Interviewer: The target is a phage protein, with this sequence: MGIRENQPNAYSLYESDGWEMLRVLPRDDGTFYLSNKGGMSDKHFKTSVTKDELAKMKRKHKLFRKEELQQQTTIDEFLF

The starting nanobody, numbered sequentially along its chain, is: EVQLVESGGGLVQAGGSLRLSCAASGFPIRTYNSYWYRQAPGKEREWVAAINTGGRIKYADSVKGRFTISRDNSKNTVYLQMNSLKPEDTAVYYCNVKEDGSGPDFEDYWGQGTQVTVSS

This is the structural model for those sequences.
């Protein structure tokens, strides 16, 4: 059973060069479920984190949402 | 319907080799990032290797130098070549793909897994 999982609220976090590092699923209780996609160290990896913990992981590992990376590219092209 | 089927697992002695296949149907694998995960009894699922649509590859530290991920777009299949197998590699191995694109991330596809057992 290779069923497609439809999770419309899920999103990914990327390194600045576009390498997908994490997939994030917001949960109803305000926590976030994380899947390791790009070799984040298992020693410090948690599969369930709070909003504050997620923010710290993003800063520590320099991770961005797709929109943030696309917005940076668009801004650079727009400056003429 | 979209389907991923893993194959190639089995029982092998330590030091041996196995090659896992992940055959995709219902979609072209070439536009997806592809992943191998594994899960041993009583443990959380562990990321093993990834290959993105552009062919960039990464491995977990525990398998570097022993495992090789590859993709054959003409066969719509992702492989994991496992060499120098150790008992701690014993697990169910899962194939996972996620569509690469510029839009919002919506869906992953997972296979049902294939058992790898490494005896000493």
């Amino acid at each position: 059973m290779g069923i497609r999982e439809n999770q419309p609220n899920a999103y990914s976090l990327y390194e600045s060069d576009g390498w997908e590092m994490l997939r994030v699923l917001p949960r109803d209780d305000g926590t976030f479920y994380l899947s390791n996609k790009g070799g984040m160290s298992d020693k410090h990896f948690k599969t369930s984190v709070t909003k504050d913990e997620l923010a710290k992981m993003k800063r520590k590992h320099k991770l961005f949402r797709k929109e943030e990376l696309q917005q940076q590219t668009t801004i650079d092209e727009f400056l003429f | 319907e979209v389907q991923l089927v893993e194959s190639g697992g089995g029982l092998v002695q330590a030091g041996g080799s196995l090659r896992l296949s992940c055959a995709a149907s219902g979609f072209p694998i070439r536009t997806y990032n592809s992943y191998w995960y594994r899960q041993a009894p009583g443990k959380e699922r562990e990321w093993v290797a990834a290959i993105n649509t552009g062919g960039r590859i990464k491995y977990a530290d525990s398998v570097k130098g022993r495992f090789t991920i590859s993709r054959d777009n003409s066969k719509n299949t992702v492989y994991l070549q496992m060499n120098s197998l150790k008992p701690e590699d014993t697990a169910v191995y899962y194939c996972n793909v996620k569509e690469d694109g510029s839009g919002p991330d919506f869906e992953d596809y997972w296979g049902q897994g294939t058992q790898v057992t490494v005896s000493s």

Designer: All structures and binding outcomes here are computed predictions, and none is an experimental measurement.

Interviewer: The first mutant is G103->Y, in the binder's CDR3, where the glycine has no consistent contact with the target. What happens?

Designer: Predicted affinity falls, and the mutant has no reliable placement on the target. Glycine allows backbone bends that other residues resist, so tyrosine may distort or crowd the loop. The starting design remains the baseline.

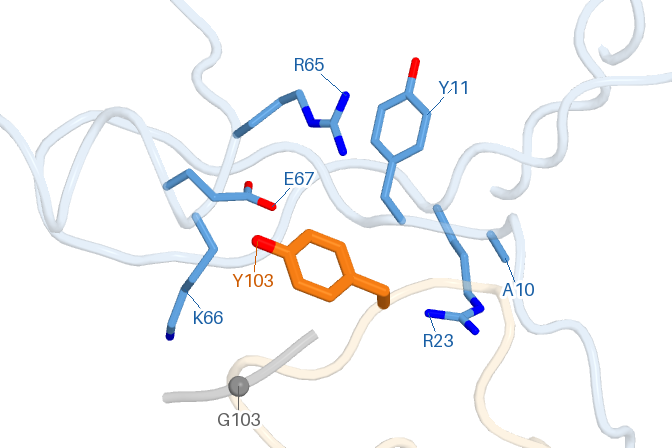
G103->Y is overlaid on the baseline pose near target Y11, R23 and K66, with the old side chain gray, the new one orange and target residues blue. The close-ups each come from a single predicted structure, whose polar contacts are dashed; the text goes by what most predictions agree on, which may be fewer bonds.

Interviewer: In CDR2, R56 forms a salt bridge with target D17 and lies against target W19. What about R56->N?

Designer: That is predicted to be damaging, and the binding pose becomes uncertain. Asparagine is short and neutral, so it probably loses both the charge pairing and the reach across the tryptophan ring. R56 stays.

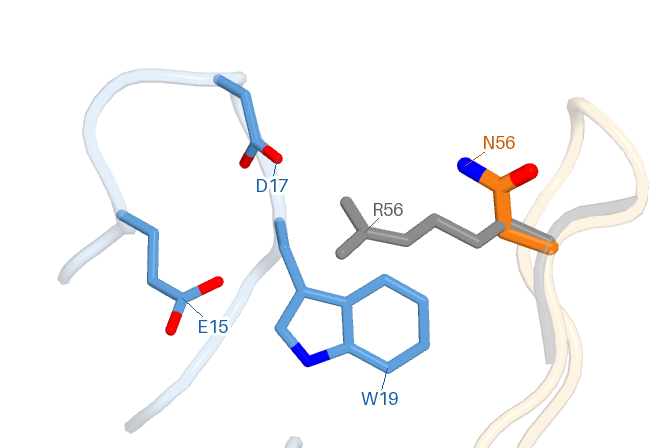
R56->N is overlaid on the baseline pose beside target E15, D17 and W19.

Interviewer: N52, also in CDR2, touches the same W19. How does N52->D fare?

Designer: Predicted affinity increases, making this the new baseline. Aspartate has nearly the shape of asparagine and keeps the W19 contact, while binder Y35 loses a hydrogen bond to target E20. These contacts do not explain the gain.

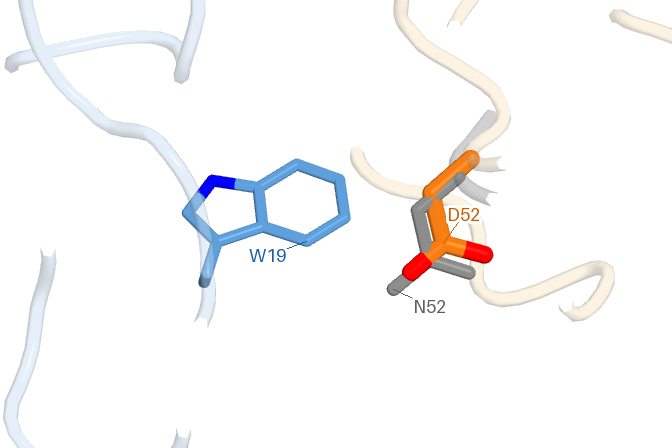
N52->D is shown beside target W19.

Interviewer: S102 in CDR3 hydrogen-bonds to the backbone of target S12. It also rests against target Y14, and its own backbone bonds to Y14 and target R23. What does S102->G do?

Designer: Predicted affinity falls sharply, with no dependable pose. Glycine removes the hydroxyl and loosens the backbone, which could undo that whole network. The baseline keeps serine.

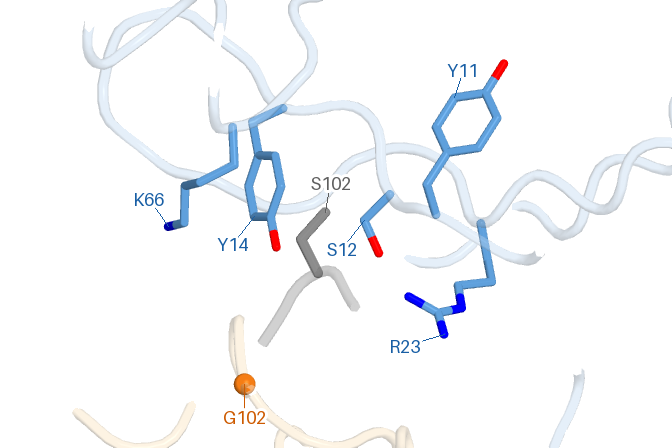
S102->G is overlaid on the baseline pose among target S12, Y14 and R23.

Interviewer: And S102->T, at that same contact with target S12, Y14 and R23?

Designer: It too is predicted to be damaging, though less severely, and its placement is unclear. Threonine retains a hydroxyl but adds a methyl branch. I infer that the site needs both the hydrogen bond and serine's small size, so serine stays.

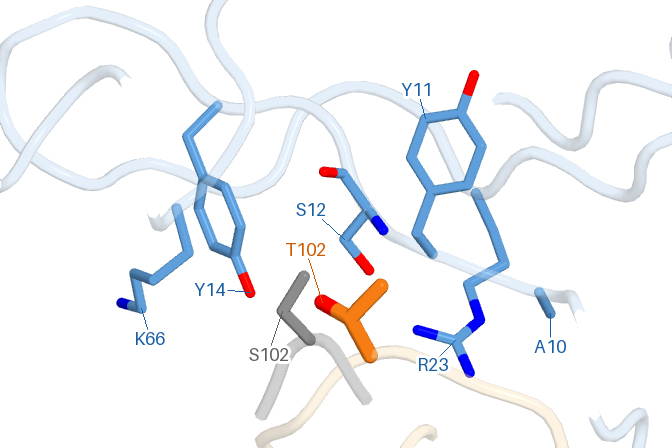
S102->T is overlaid on the baseline pose near target Y11, S12, Y14 and R23.

Interviewer: P104->Q/Y109->L changes two CDR3 residues. The proline sits against target P8, and the tyrosine against target I3 and R4. What is the result?

Designer: A large decrease in predicted affinity, so neither is kept. No convincing complex emerges. Losing proline may relax the loop, and leucine offers less flat surface than tyrosine, but their effects cannot be separated.

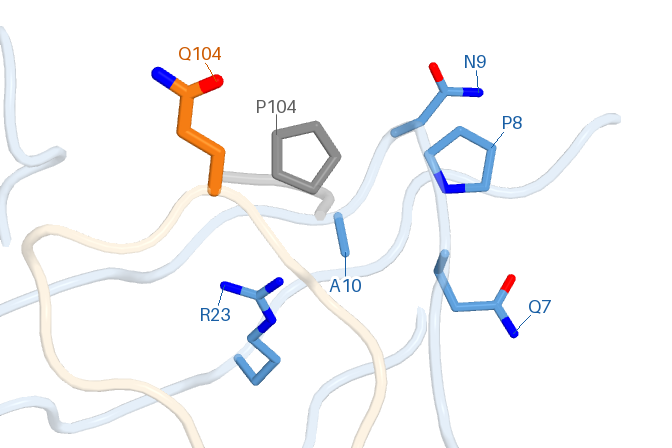
P104->Q, from the double mutant, is overlaid on the baseline pose near target Q7, P8 and N9.

Interviewer: A50->R/S102->N combines a CDR2 alanine touching target W19 with the serine bonded to target S12, Y14 and R23. How does it do?

Designer: The pair is predicted to be very damaging, leaving the pose unresolved and the baseline unchanged. Arginine may not fit where alanine meets the ring, and asparagine may disturb the serine's bonds. Either could be responsible.

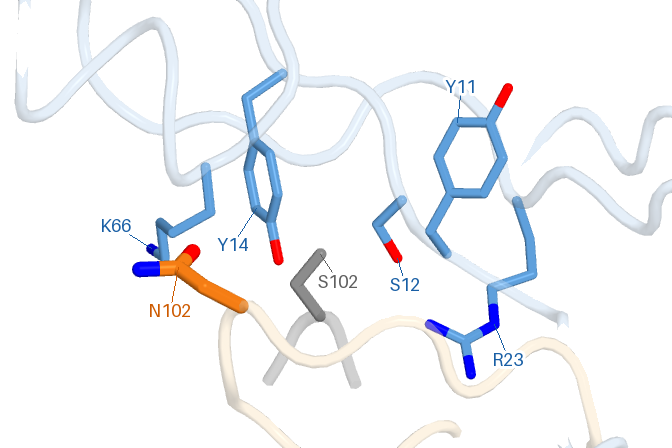
S102->N, from the double mutant, is overlaid on the baseline pose beside target S12, Y14 and R23.

Interviewer: Y35 in CDR1 leans on target K37. What comes of Y35->S?

Designer: Predicted affinity falls steeply, and the mutant finds no settled position. An aromatic ring can support the long hydrocarbon part of a lysine, whereas serine probably leaves a gap. Y35 is retained.

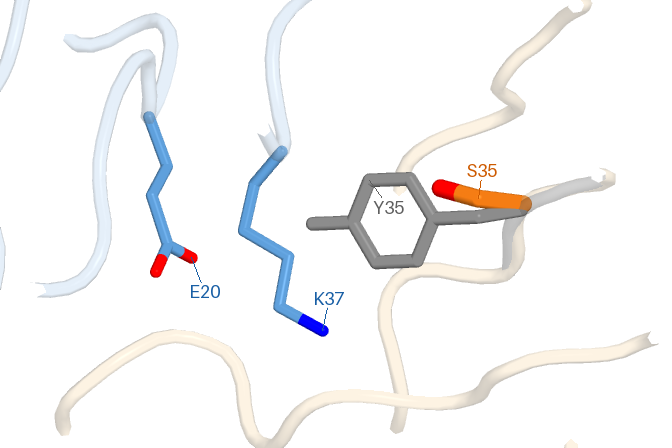
Y35->S is overlaid on the baseline pose with target E20 and K37.

Interviewer: Y35->W/K98->Y alters that K37 contact along with a CDR3 lysine. K98 forms a salt bridge with target E20 and touches target R23, despite their like charges. What follows?

Designer: Predicted affinity decreases greatly, with no trustworthy pose, and both mutations are dropped. Tryptophan may be too broad for the tyrosine's space, and Y98 cannot form a salt bridge. This mutant does not tell us which matters more.

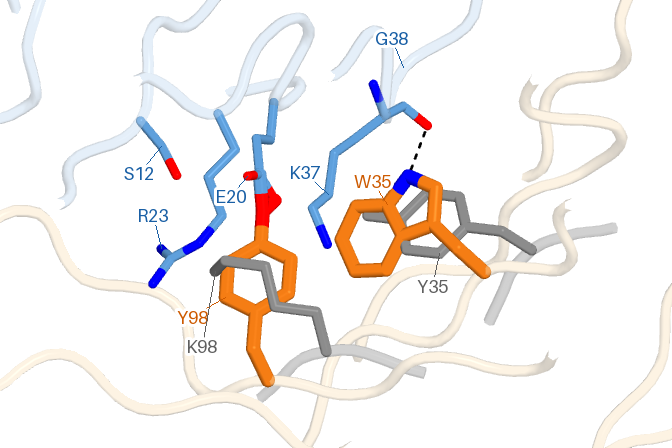
Y35->W/K98->Y is shown with target E20, R23 and K37.

Interviewer: In CDR1, N33 hydrogen-bonds to target E20, and in the current baseline the G103 backbone bonds to target R23. What about N33->G/G103->L?

Designer: This is predicted to be highly damaging, and the binder's placement is doubtful, so the baseline stands. Glycine cannot supply the side-chain bond to E20. Leucine may strain the loop, as I suspect for tyrosine at 103, though the blame here could be shared.

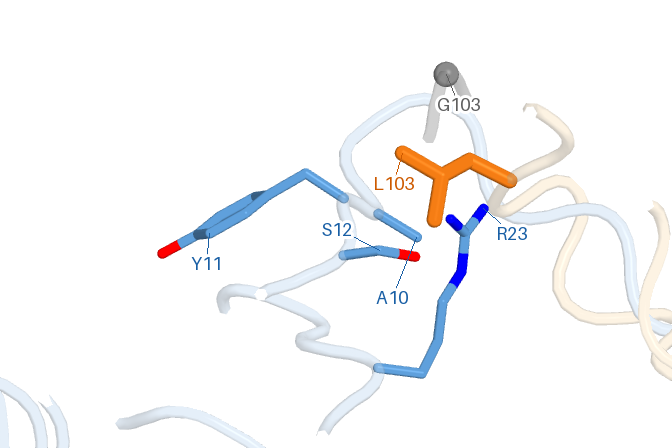
G103->L, from the double mutant, is overlaid on the baseline pose near target A10, S12 and R23.

Interviewer: G101 in CDR3 only grazes target S12, Y14 and R23. How does G101->L turn out?

Designer: It is predicted to be tolerated, with affinity about level. Leucine nestles against target Y14, K66 and L69. Hydrogen bonds also appear from binder Y35 to target E20, from binder K98 to Y14, and from the binder's G103 backbone to K66. There seems to be room for a hydrophobic side chain, but the added contacts bring no net gain, and glycine stays.

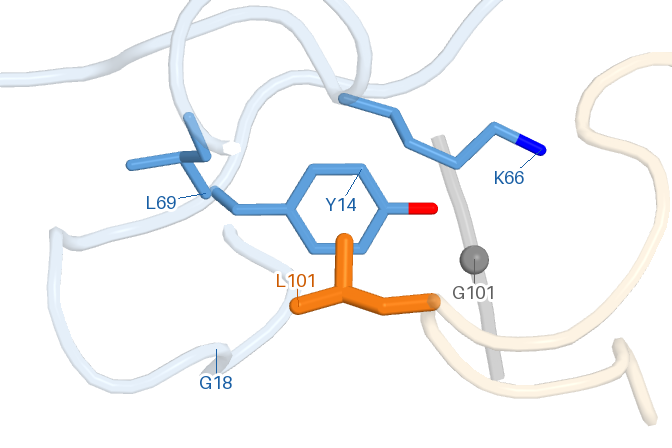
G101->L is shown near target Y14, K66 and L69, with the baseline overlaid on the mutant's pose.

Interviewer: R56->L/S102->M replaces the arginine on target D17 and W19 and the serine on target S12, Y14 and R23. What is predicted?

Designer: A steep fall in predicted affinity, without a credible pose. Leucine cannot pair with D17, and methionine is bulky and lacks a hydroxyl. Both positions suffer when mutated alone, so both may contribute. Neither mutation carries forward.

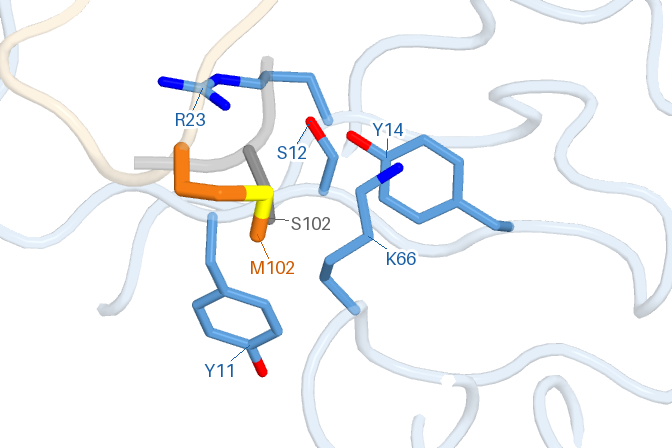
S102->M, from the double mutant, is overlaid on the baseline pose among target S12, Y14 and R23.

Interviewer: D108 in CDR3 has a salt bridge with target K37. It also makes a backbone-to-backbone hydrogen bond with target E5, whose negative charge lies close to its own. What does D108->E do?

Designer: Predicted affinity rises, and E108 joins D52 in the baseline. In this model the glutamate only brushes target I3 and R4. Its extra length might ease the repulsion from E5, but the contacts offer no clear explanation.

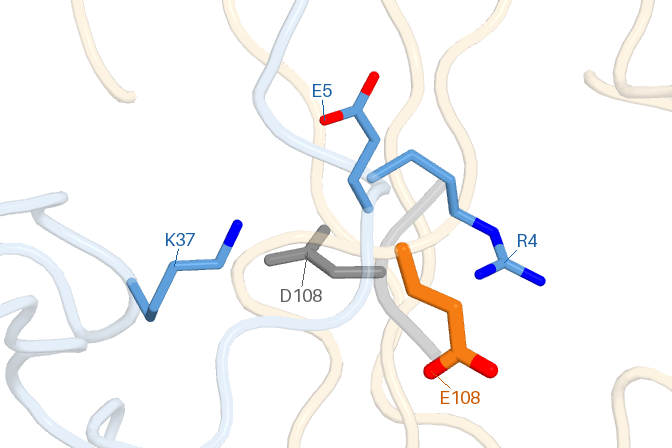
D108->E is shown with target R4, E5 and K37.

Interviewer: E107->T/E108->D changes a CDR3 glutamate that now has no stable target contact, and restores aspartate at the position brushing target I3 and R4. How does that go?

Designer: Predicted affinity decreases markedly, and the pose is no longer well defined. The reversal undoes a favorable mutation, while threonine removes a charge that pairs with R4 in the starting design. Its own cost is not isolated. Both glutamates stay.

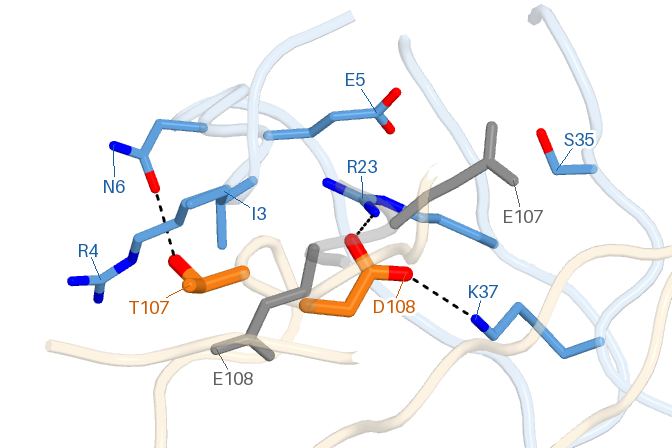
E107->T/E108->D is shown near target R4, E5 and K37.

Interviewer: K98 still pairs with target E20 and lies against target R23. What happens with K98->V alone?

Designer: It is predicted to be strongly damaging, so lysine remains. Valine still touches R23, but the E20 salt bridge is gone, as is binder G103's backbone bond to R23. The binder gains a salt bridge from E108 to R23, a hydrogen bond from Y35 to E20 and a backbone bond from L4 to target G2. It also sheds a like-charge contact between its D100 and E20. Apparently none of that replaces the lysine's charge pairing, which tyrosine also lacks.

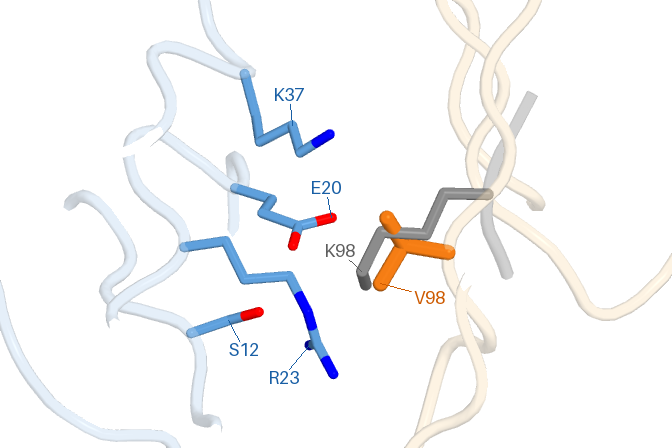
K98->V is shown with target E20, R23 and K37.

Interviewer: F106 in CDR3 also rests on target R23. What about F106->Y?

Designer: Predicted affinity falls a long way. The pose shifts, and the tyrosine lies against target R4 instead. Binder K98 no longer nestles against R23, and binder G103 loses its backbone bond to it. The added hydroxyl may be hard to accommodate in the original arrangement, so phenylalanine is kept.

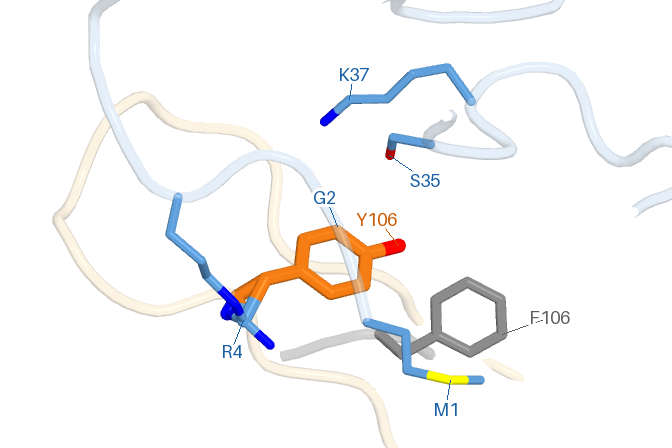
F106->Y is shown near target G2, R4 and K37, with the baseline overlaid on the mutant's pose.

Interviewer: I57->M/K58->R is in CDR2. The isoleucine has no lasting target contact, while the lysine forms a salt bridge with target E15 and touches target W19. How does the pair fare?

Designer: It is predicted to be advantageous and becomes the baseline. Arginine keeps both of the lysine's contacts, and methionine just skims W19. Binder D100 loses its like-charge contact with target E20, while binder E46 gains one with target D42. Arginine's flat, charged tip may suit an acid beside a tryptophan, but neither mutation can be credited alone.

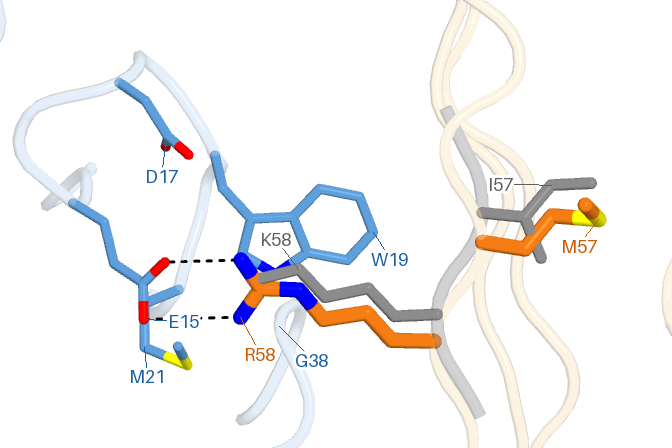
I57->M/K58->R is shown with target E15, D17 and W19.

Interviewer: Which design comes out best overall?

Designer: The one carrying N52->D/I57->M/K58->R/D108->E. Its predicted affinity is far above that of the start, although the modelled interface is only moderately confident. Its sequence is: EVQLVESGGGLVQAGGSLRLSCAASGFPIRTYNSYWYRQAPGKEREWVAAIDTGGRMRYADSVKGRFTISRDNSKNTVYLQMNSLKPEDTAVYYCNVKEDGSGPDFEEYWGQGTQVTVSS

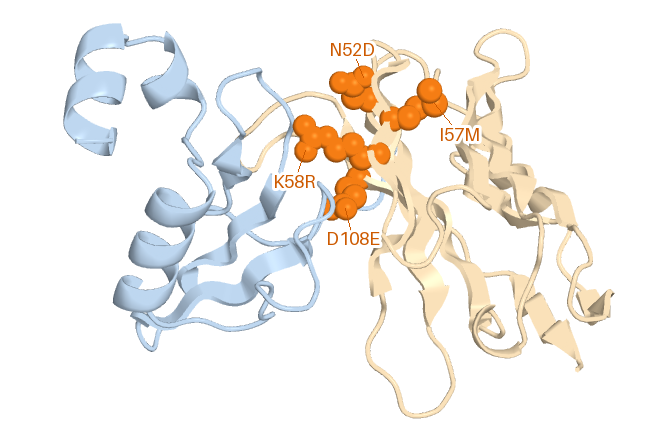
The whole final complex is shown with the target pale blue, the binder pale orange and the side chains that differ from the start as orange spheres.

Interviewer: What does this target want from a binder?

Designer: The predictions favor surrounding target W19 with binder A50, D52, R56 and R58, with the long, positive side chains reaching target D17 and E15. Around target N36 to G39 they retain aromatic residues: Y35 against K37, plus the framework's Y37 and W47, whose roles are untested.

In CDR3 they favor a lysine at 98 for target E20, and a small hydroxyl at 102 for the S12 backbone. G103 and P104 continue that loop past target R23 and P8, and 106 prefers phenylalanine to tyrosine. Glutamates at 107 and 108 pair with target R4 and K37 in the final model, though those bridges come and go between models.

The predictions argue against removing the charges at 56 and 98, shrinking Y35, replacing S102 or adding bulk at 103. Position 101 accepts leucine without benefit. The favored mutations all roughly preserve side-chain size or character, but even such modest changes are predicted to be damaging at 102 and 106.